Target, an Amphi-Trp domain-containing protein from Halobacteriales: MSDNARSSTRIELYVRSLSSGTGVQVETMIDRLEAFRTDGEIDDYTVTVWGSRVSTDPAVARTDAGATIRERVAEFKQWATECGATLEGGFDRETVHSAITGETHEFISLPSVAMACRRNGELEWVVPSATAEEAPPTTPMDRIRTLANERQGSEPGERATIPSDD

Starting minibinder, 83 residues: SFEATLTPKLRRVYARMMEILAEYLHRHRYQKAVGYLPPDPEQEASFEILLRVPLKKAGVRPRNSARMIAEVMRRFRRLRRQQ

Predicted starting complex, target first:
């Protein structure tokens, strides 16, 4: 019955922190994602608070949450490599010196907001990102606007559509 | 108990909210213990935004959402003081 092109679309929203200044933006994004879910434009979404950084040393970040974040970052970097894209707004290696322990630790910075789309379980896109050639960086809000335009024009015979092929 | 005041549907949503609380406190505790540079301080309003996600997905009415959030925030404050 459903073997022709019924795809599963899931949006993953990742935020550094829900404090000071980003909370209003994130709340707006969640509201829009919920509207898309209710209207059937996407099948589901998740929201993950992943912090400002993640350690590159598995022994330092031993929690299940830390391991999951490291795996997700590696997956996003692999996607970027495969698609010829550059992840933006974070994902840079940083060195942090602890005044308490005297030790130096290596981390990967995390963007204040990141978003990924999976279709049928495979990453379709990750933002913020830029293609290698000439496109300006695509942001989470850009993707939300694209989804909003697809919603307005998703019915056959719709009024207007923005092409959604990235 | 507070759970006794909830329908079976609302208990499932509440259980998910408590999982979010547990995950949030465990991540924060670990990051604090490893001596990170000071991040933005965690804010109760910020955590409350995250709690609203399962409530929105389940279509929980505002009155029930408010009292469920209030109970989880009470537990959050208590548990944070213990850490």
């Amino acid at each position: 019955m459903s073997d022709n092109a019924r795809s599963s679309t899931r949006i993953e929203l990742y935020v550094r922190s829900l404090s000071s200044g980003t909370g209003v933006q994130v709340e707006t994004m969640i509201d829009r994602l919920e509207a898309f879910r209710t209207d059937g434009e996407i099948d589901d979404y998740t929201v993950t608070v992943w912090g400002s950084r993640v350690s590159t040393d598995p022994a330092v970040a031993r929690t299940d949450a830390g391991a999951t974040i490291r795996e997700r970052v590696a997956e996003f970097k692999q996607w970027a490599t495969e698609c010829g894209a550059t992840l933006e707004g974070g994902f840079d290696r940083e060195t942090v010196h602890s005044a308490i322990t005297g030790e130096t630790h290596e981390f990967i910075s995390l963007p204040s907001v990141a978003m990924a789309c999976r279709r049928n379980g495979e990453l379709e896109w990750v933002v913020p990102s830029a293609t290698a050639e000439e496109a300006p960086p695509t942001t989470p809000m850009d993707r939300i606007r694209t989804l909003a335009n697809e919603r307005q024009g998703s019915e056959p015979g719709e009024r207007a559509t923005i092409p959604s092929d990235d | 108990s507070f759970e006794a005041t909830l329908t079976p549907k609302l208990r499932r949503v509440y259980a998910r909210m408590m999982e979010i609380l547990a995950e949030y406190l465990h991540r924060h505790r670990y990051q604090k213990a490893v001596g990170y540079l000071p991040p933005d301080p965690e804010q109760e309003a910020s955590f409350e935004i995250l709690l609203r996600v399962p409530l929105k997905k389940a279509g929980v009415r505002p009155r029930n959402s408010a009292r469920m959030i209030a109970e989880v925030m009470r537990r959050f404050r208590r548990l944070r003081r213990q850490q």

The site spans helices, strands and loops of the target. The binder's first helix rests against the target loop at V60, A61 and T63. Its second helix covers a nonpolar patch of the target (L18, I30, V47, V49) and reaches the target's acidic D31 and D44.

All structures here are computer models, and every effect on binding is predicted from them, not measured. Each mutant is compared with its parent, the best design so far.

## Mutant 1: Q43Y and K56E

Suppose Q43Y and K56E are present. Does the design become a poorer binder?

Result: Yes, it is predicted to be poorer, so the parent stays. In helix 2, Q43 makes no lasting contact, while K56 lies against target I30 and E34 and forms a salt bridge with target D31. The mutant cannot be placed reliably. Glutamate may be repelled by these acids, but the two mutations are not tested separately.

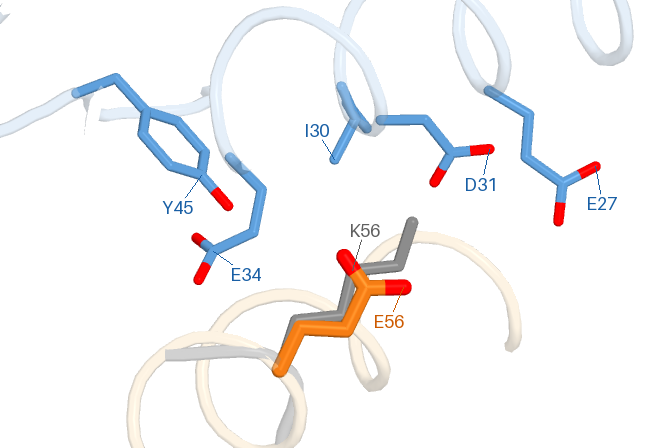
K56E overlaid on the parent's pose, with the old side chain gray, the new one orange, and target E27, I30, D31, E34 and Y45 blue. Throughout, dashed lines are the polar contacts of just the one model drawn; the text follows the consensus of the predictions, so the two can differ.

## Mutant 2: P41E

Is P41E likely to make the binder stickier toward the target?

Result: Yes, it is predicted to be stickier, and P41E is carried forward. Neither residue keeps hold of the target, but binder H26 now meets target T63, and binder E42 meets target S19. Replacing proline may let helix 2 settle differently, an indirect effect.

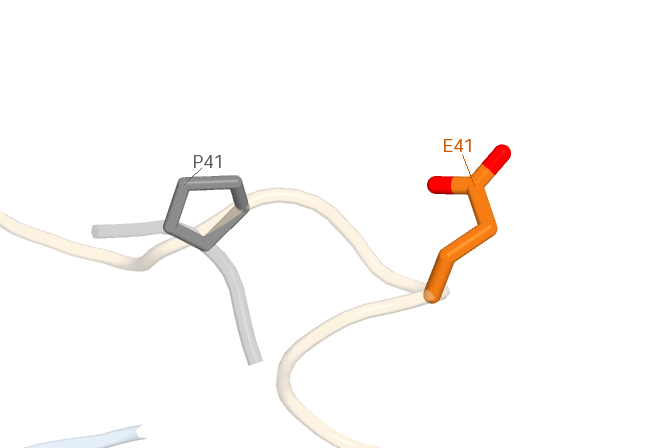
P41E, with the parent overlaid on the new pose and no target residue near enough to draw.

## Mutant 3: H26R and Y36F

Would you expect H26R with Y36F to help the binder engage the target?

Result: No, modelled engagement seems unaffected, and neither is kept. In helix 1, arginine gives up H26's contacts with target T63, D64 and A65. In the binder's loop, phenylalanine leans on target R53 as tyrosine does, suggesting the hydroxyl adds little.

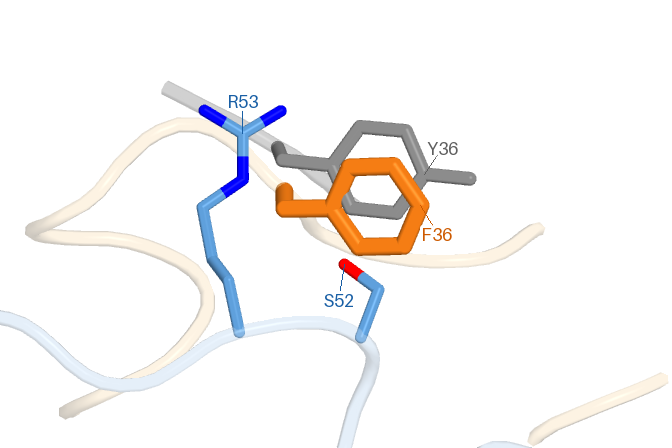
Y36F beside target S52 and R53.

## Mutant 4: K57M

Suppose K57M is present. Does binding suffer?

Result: Yes, predicted binding is far poorer, and the parent stands. K57, in helix 2, forms a salt bridge with target D44, rests against target R37 and Y45, and hydrogen bonds to the Y45 backbone. Its own backbone bonds to R37. The mutant has no dependable pose, perhaps because a long nonpolar side chain suits this polar spot badly.

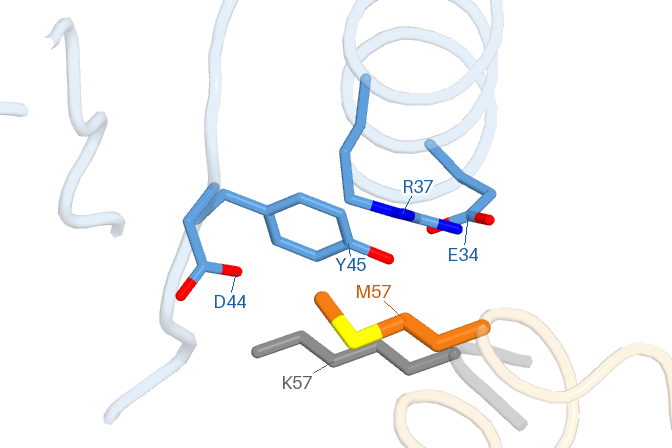
K57M among target E34, R37, D44 and Y45.

## Mutant 5: K57F

Is K57F likely to make the binder stickier?

Result: No, it is predicted to be far less sticky, so lysine stays. Phenylalanine cannot reproduce the salt bridge to target D44, and no convincing complex emerges. As with methionine, nonpolar bulk among charged neighbours is a plausible cause.

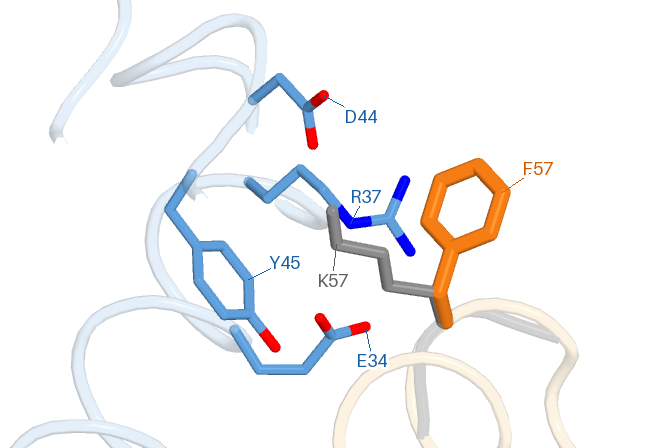
K57F overlaid on the parent's pose, near target E34, R37, D44 and Y45.

## Mutant 6: L50Y and K56N

Would you expect L50Y with K56N to help engagement?

Result: No, the pair is expected to hinder it greatly and is dropped. In the parent's helix 2, L50 sits on target V47 and V49, and K56 pairs with target D31. The mutant's placement is uncertain. Tyrosine may crowd the valines, and asparagine lacks lysine's charge and reach; either could be responsible.

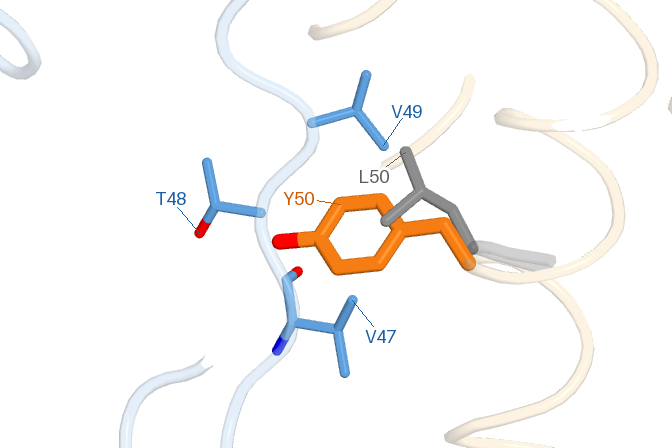
L50Y overlaid on the parent's pose, against target V47, T48 and V49.

## Mutant 7: K56W

Suppose the binder carries K56W. Is it a poorer binder?

Result: Yes, far poorer by prediction, so K56 remains. Lysine offers a flexible carbon chain to target I30 and a positive tip to target D31. Tryptophan is rigid and neutral, and yields no trustworthy pose. This acidic stretch of target helix appears to favor a positive partner.

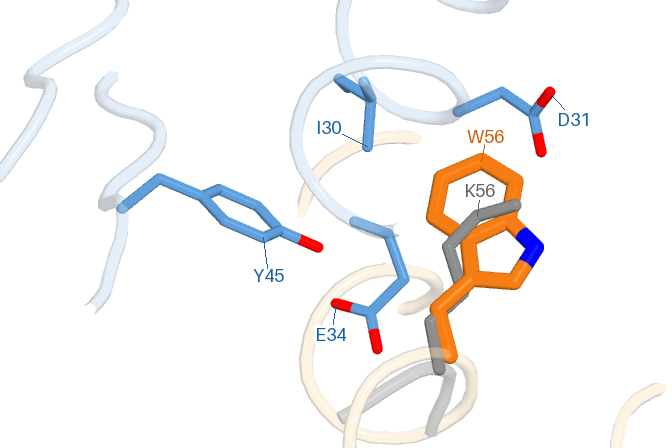
K56W beside target I30, D31, E34 and Y45.

## Mutant 8: A45V and I49R

Are A45V and I49R likely to make the binder stickier?

Result: No, computed binding is much weaker, and both are discarded. In helix 2, A45 only grazes target L18, while I49 nestles against target L18 and E27. The mutant finds no clear docking position. Arginine may spoil the nonpolar contact, though valine, a weaker helix former than alanine, could contribute.

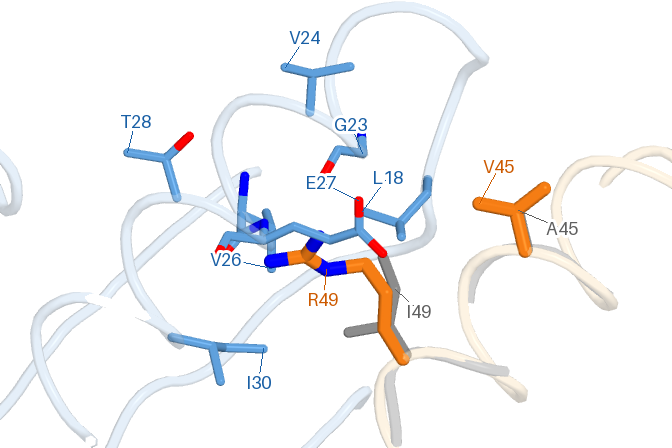
I49R and A45V overlaid on the parent's pose, with target residues including L18, G23, E27 and I30.

## Mutant 9: I49N

Would you expect I49N to help engagement?

Result: No, it is predicted to hinder engagement severely, and I49 stays. With a small polar residue replacing the isoleucine that covers target L18, the binder again lacks a reliable placement. This single mutation suggests that position 49 needs nonpolar surface.

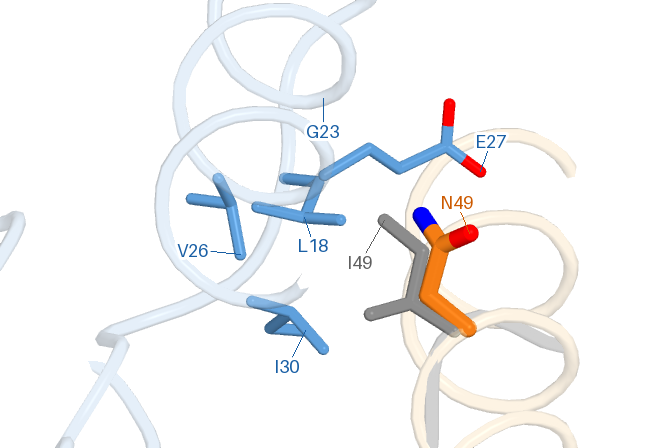
I49N overlaid on the parent's pose, near target L18, G23, V26, E27 and I30.

## Mutant 10: Y36D

Suppose Y36D is present. Does the design bind more poorly?

Result: No, it is predicted to bind far better and becomes the parent. Tyrosine leans on target R53, whereas aspartate hydrogen bonds to the side chain and backbone of target S52. The backbone of binder G35 also gains a hydrogen bond to target R53, although binder H26 loses target T63. A short hydrogen-bond acceptor seems to fit this target loop better than a ring.

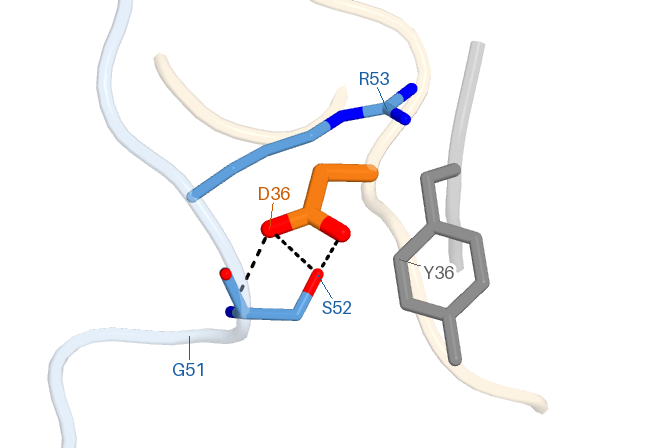
Y36D beside target G51, S52 and R53.

## Mutant 11: H26D and R27L

Are H26D and R27L likely to make the binder stickier?

Result: Yes, the modelled binder is stickier, and both are carried forward. H26 only brushes target D64 and A65, while aspartate hydrogen bonds to their backbone, despite D64's like charge. Leucine gives up R27's hydrogen bond to the backbone of target V49, but keeps touching that residue and adds target A65. Binder A33 also reaches target A61. Either mutation, or both, may supply the gain.

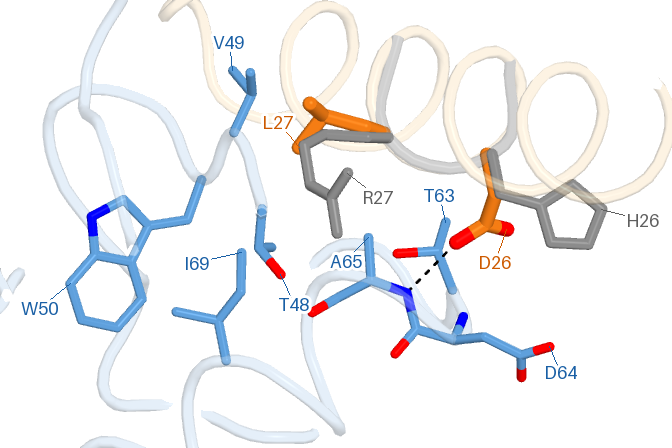
H26D and R27L with target residues including V49, T63, D64 and A65.

## Mutant 12: S46N and K57G

Would you expect S46N with K57G to help engagement?

Result: No, predicted engagement is about the same, so the parent stays. In helix 2, asparagine keeps S46's hydrogen bond to the backbone of target L18 and adds bonds to target S17 and S19. Glycine retains only K57's backbone bond to target R37. Binder L50 gains target L18, while binder E42 stops resting on target S17. The new bonds may offset the lost salt bridge, or position 57 may tolerate glycine better than nonpolar bulk.

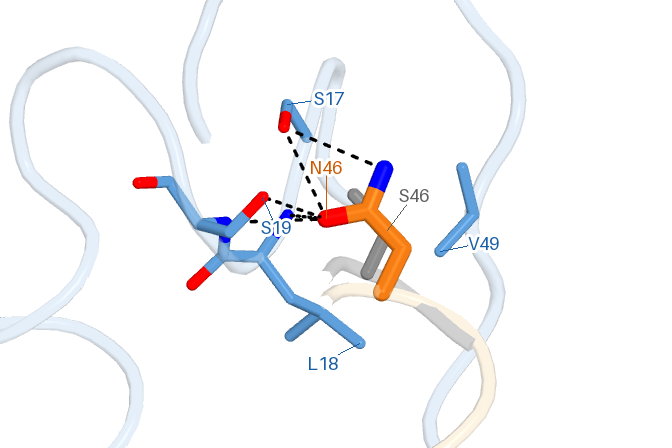
S46N near target S17, L18, S19 and V49.

## Mutant 13: V34I

Suppose V34I is present. Does binding become poorer?

Result: No, it is predicted to be about as good as before, and V34 is retained. In helix 1, isoleucine keeps valine's contact with target F107 and also touches target R53, bonding to it through the binder's backbone. These added contacts do not explain the unchanged outcome.

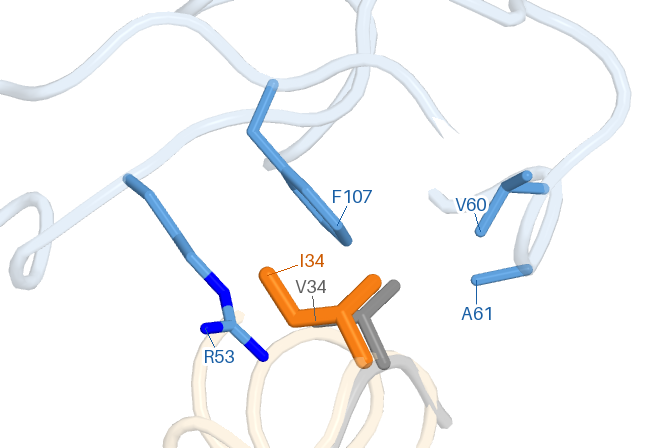
V34I among target R53, V60, A61 and F107.

## Mutant 14: L27D and E42S

Are L27D and E42S likely to make the binder stickier?

Result: No, it is expected to be far less sticky, and neither is kept. Aspartate still touches target A65 but loses leucine's contact with target V49. Serine trades E42's hydrogen bond with target S17 for one with the backbone of target L18. Binder S46 gains target V49, but binder Y30 and A33 lose target V54 and A61, respectively. Leucine and arginine can both cover V49 from position 27, so a short acid may loosen helix 1, though E42S could share the blame.

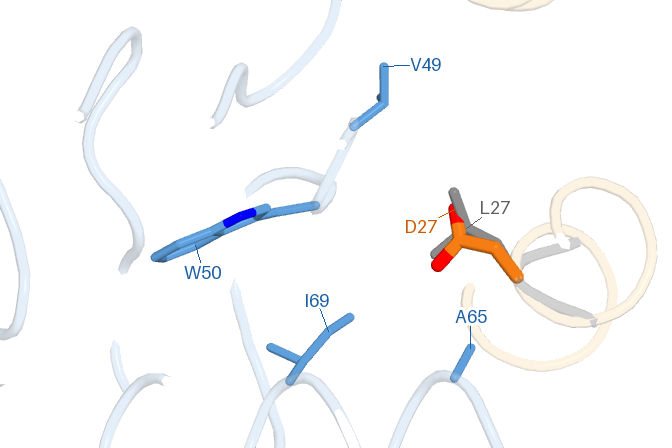
L27D beside target V49, W50, A65 and I69.

## Mutant 15: E42G and S46Q

Would you expect E42G with S46Q to help engagement?

Result: No, computed engagement seems unaffected, and the parent stands. Glycine loses E42's hydrogen bond to target S17 and merely skims target S19. Glutamine preserves S46's bond to target L18 and reaches target V49, while binder L50 gains target L18. Gains and losses may cancel.

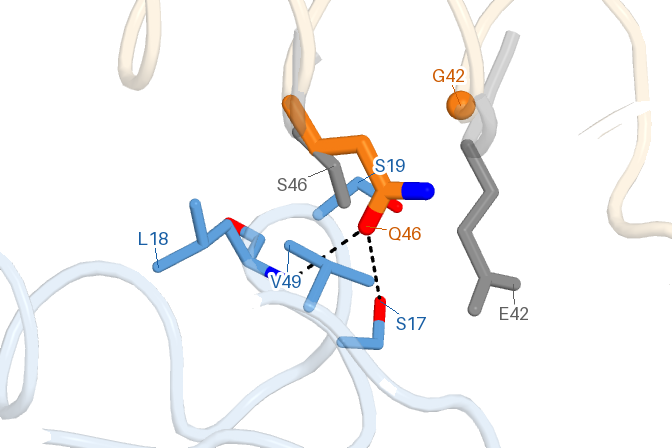
S46Q and E42G near target S17, L18, S19 and V49.

## What this target wants

The best design is mutant 11, which carries H26D, R27L, Y36D and P41E. Its interface is modelled with confidence, and it is predicted to bind far better than the start.

Its sequence: SFEATLTPKLRRVYARMMEILAEYLDLHRYQKAVGDLPPDEEQEASFEILLRVPLKKAGVRPRNSARMIAEVMRRFRRLRRQQ

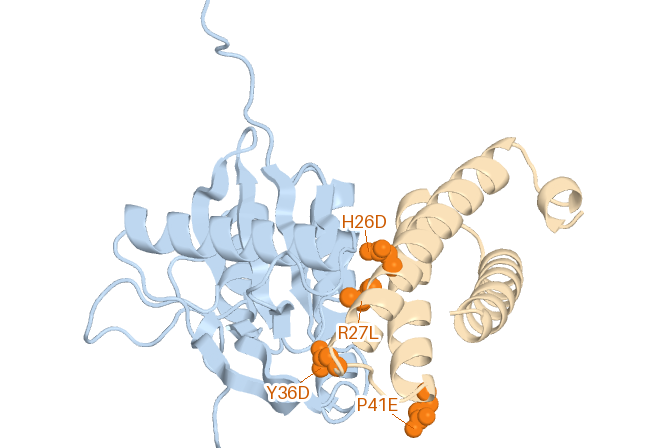
The whole final complex, with the target pale blue, the binder pale orange, and side chains that differ from the start as orange spheres.

The predictions favor a nonpolar core, with binder I49 on target L18, binder L50 on target V47 and V49, and binder L27 on target V49 and A65. Binder Y30 and V53 also line the interface, though neither is varied.

Around that core, they favor lysines at binder positions 56 and 57, facing target D31 and D44, and short hydrogen-bond acceptors against the target's loops: most clearly binder D36 at target S52, and possibly binder D26 at the backbone of target D64 and A65. Glutamate is preferred to proline at binder position 41, while positions 34, 42 and 46 allow some variation.

They argue against polar replacements for binder I49 and large nonpolar residues at 56 or 57. Acids at 27 or 56 and tyrosine at 50 also look unfavorable, though that evidence comes only from paired mutations.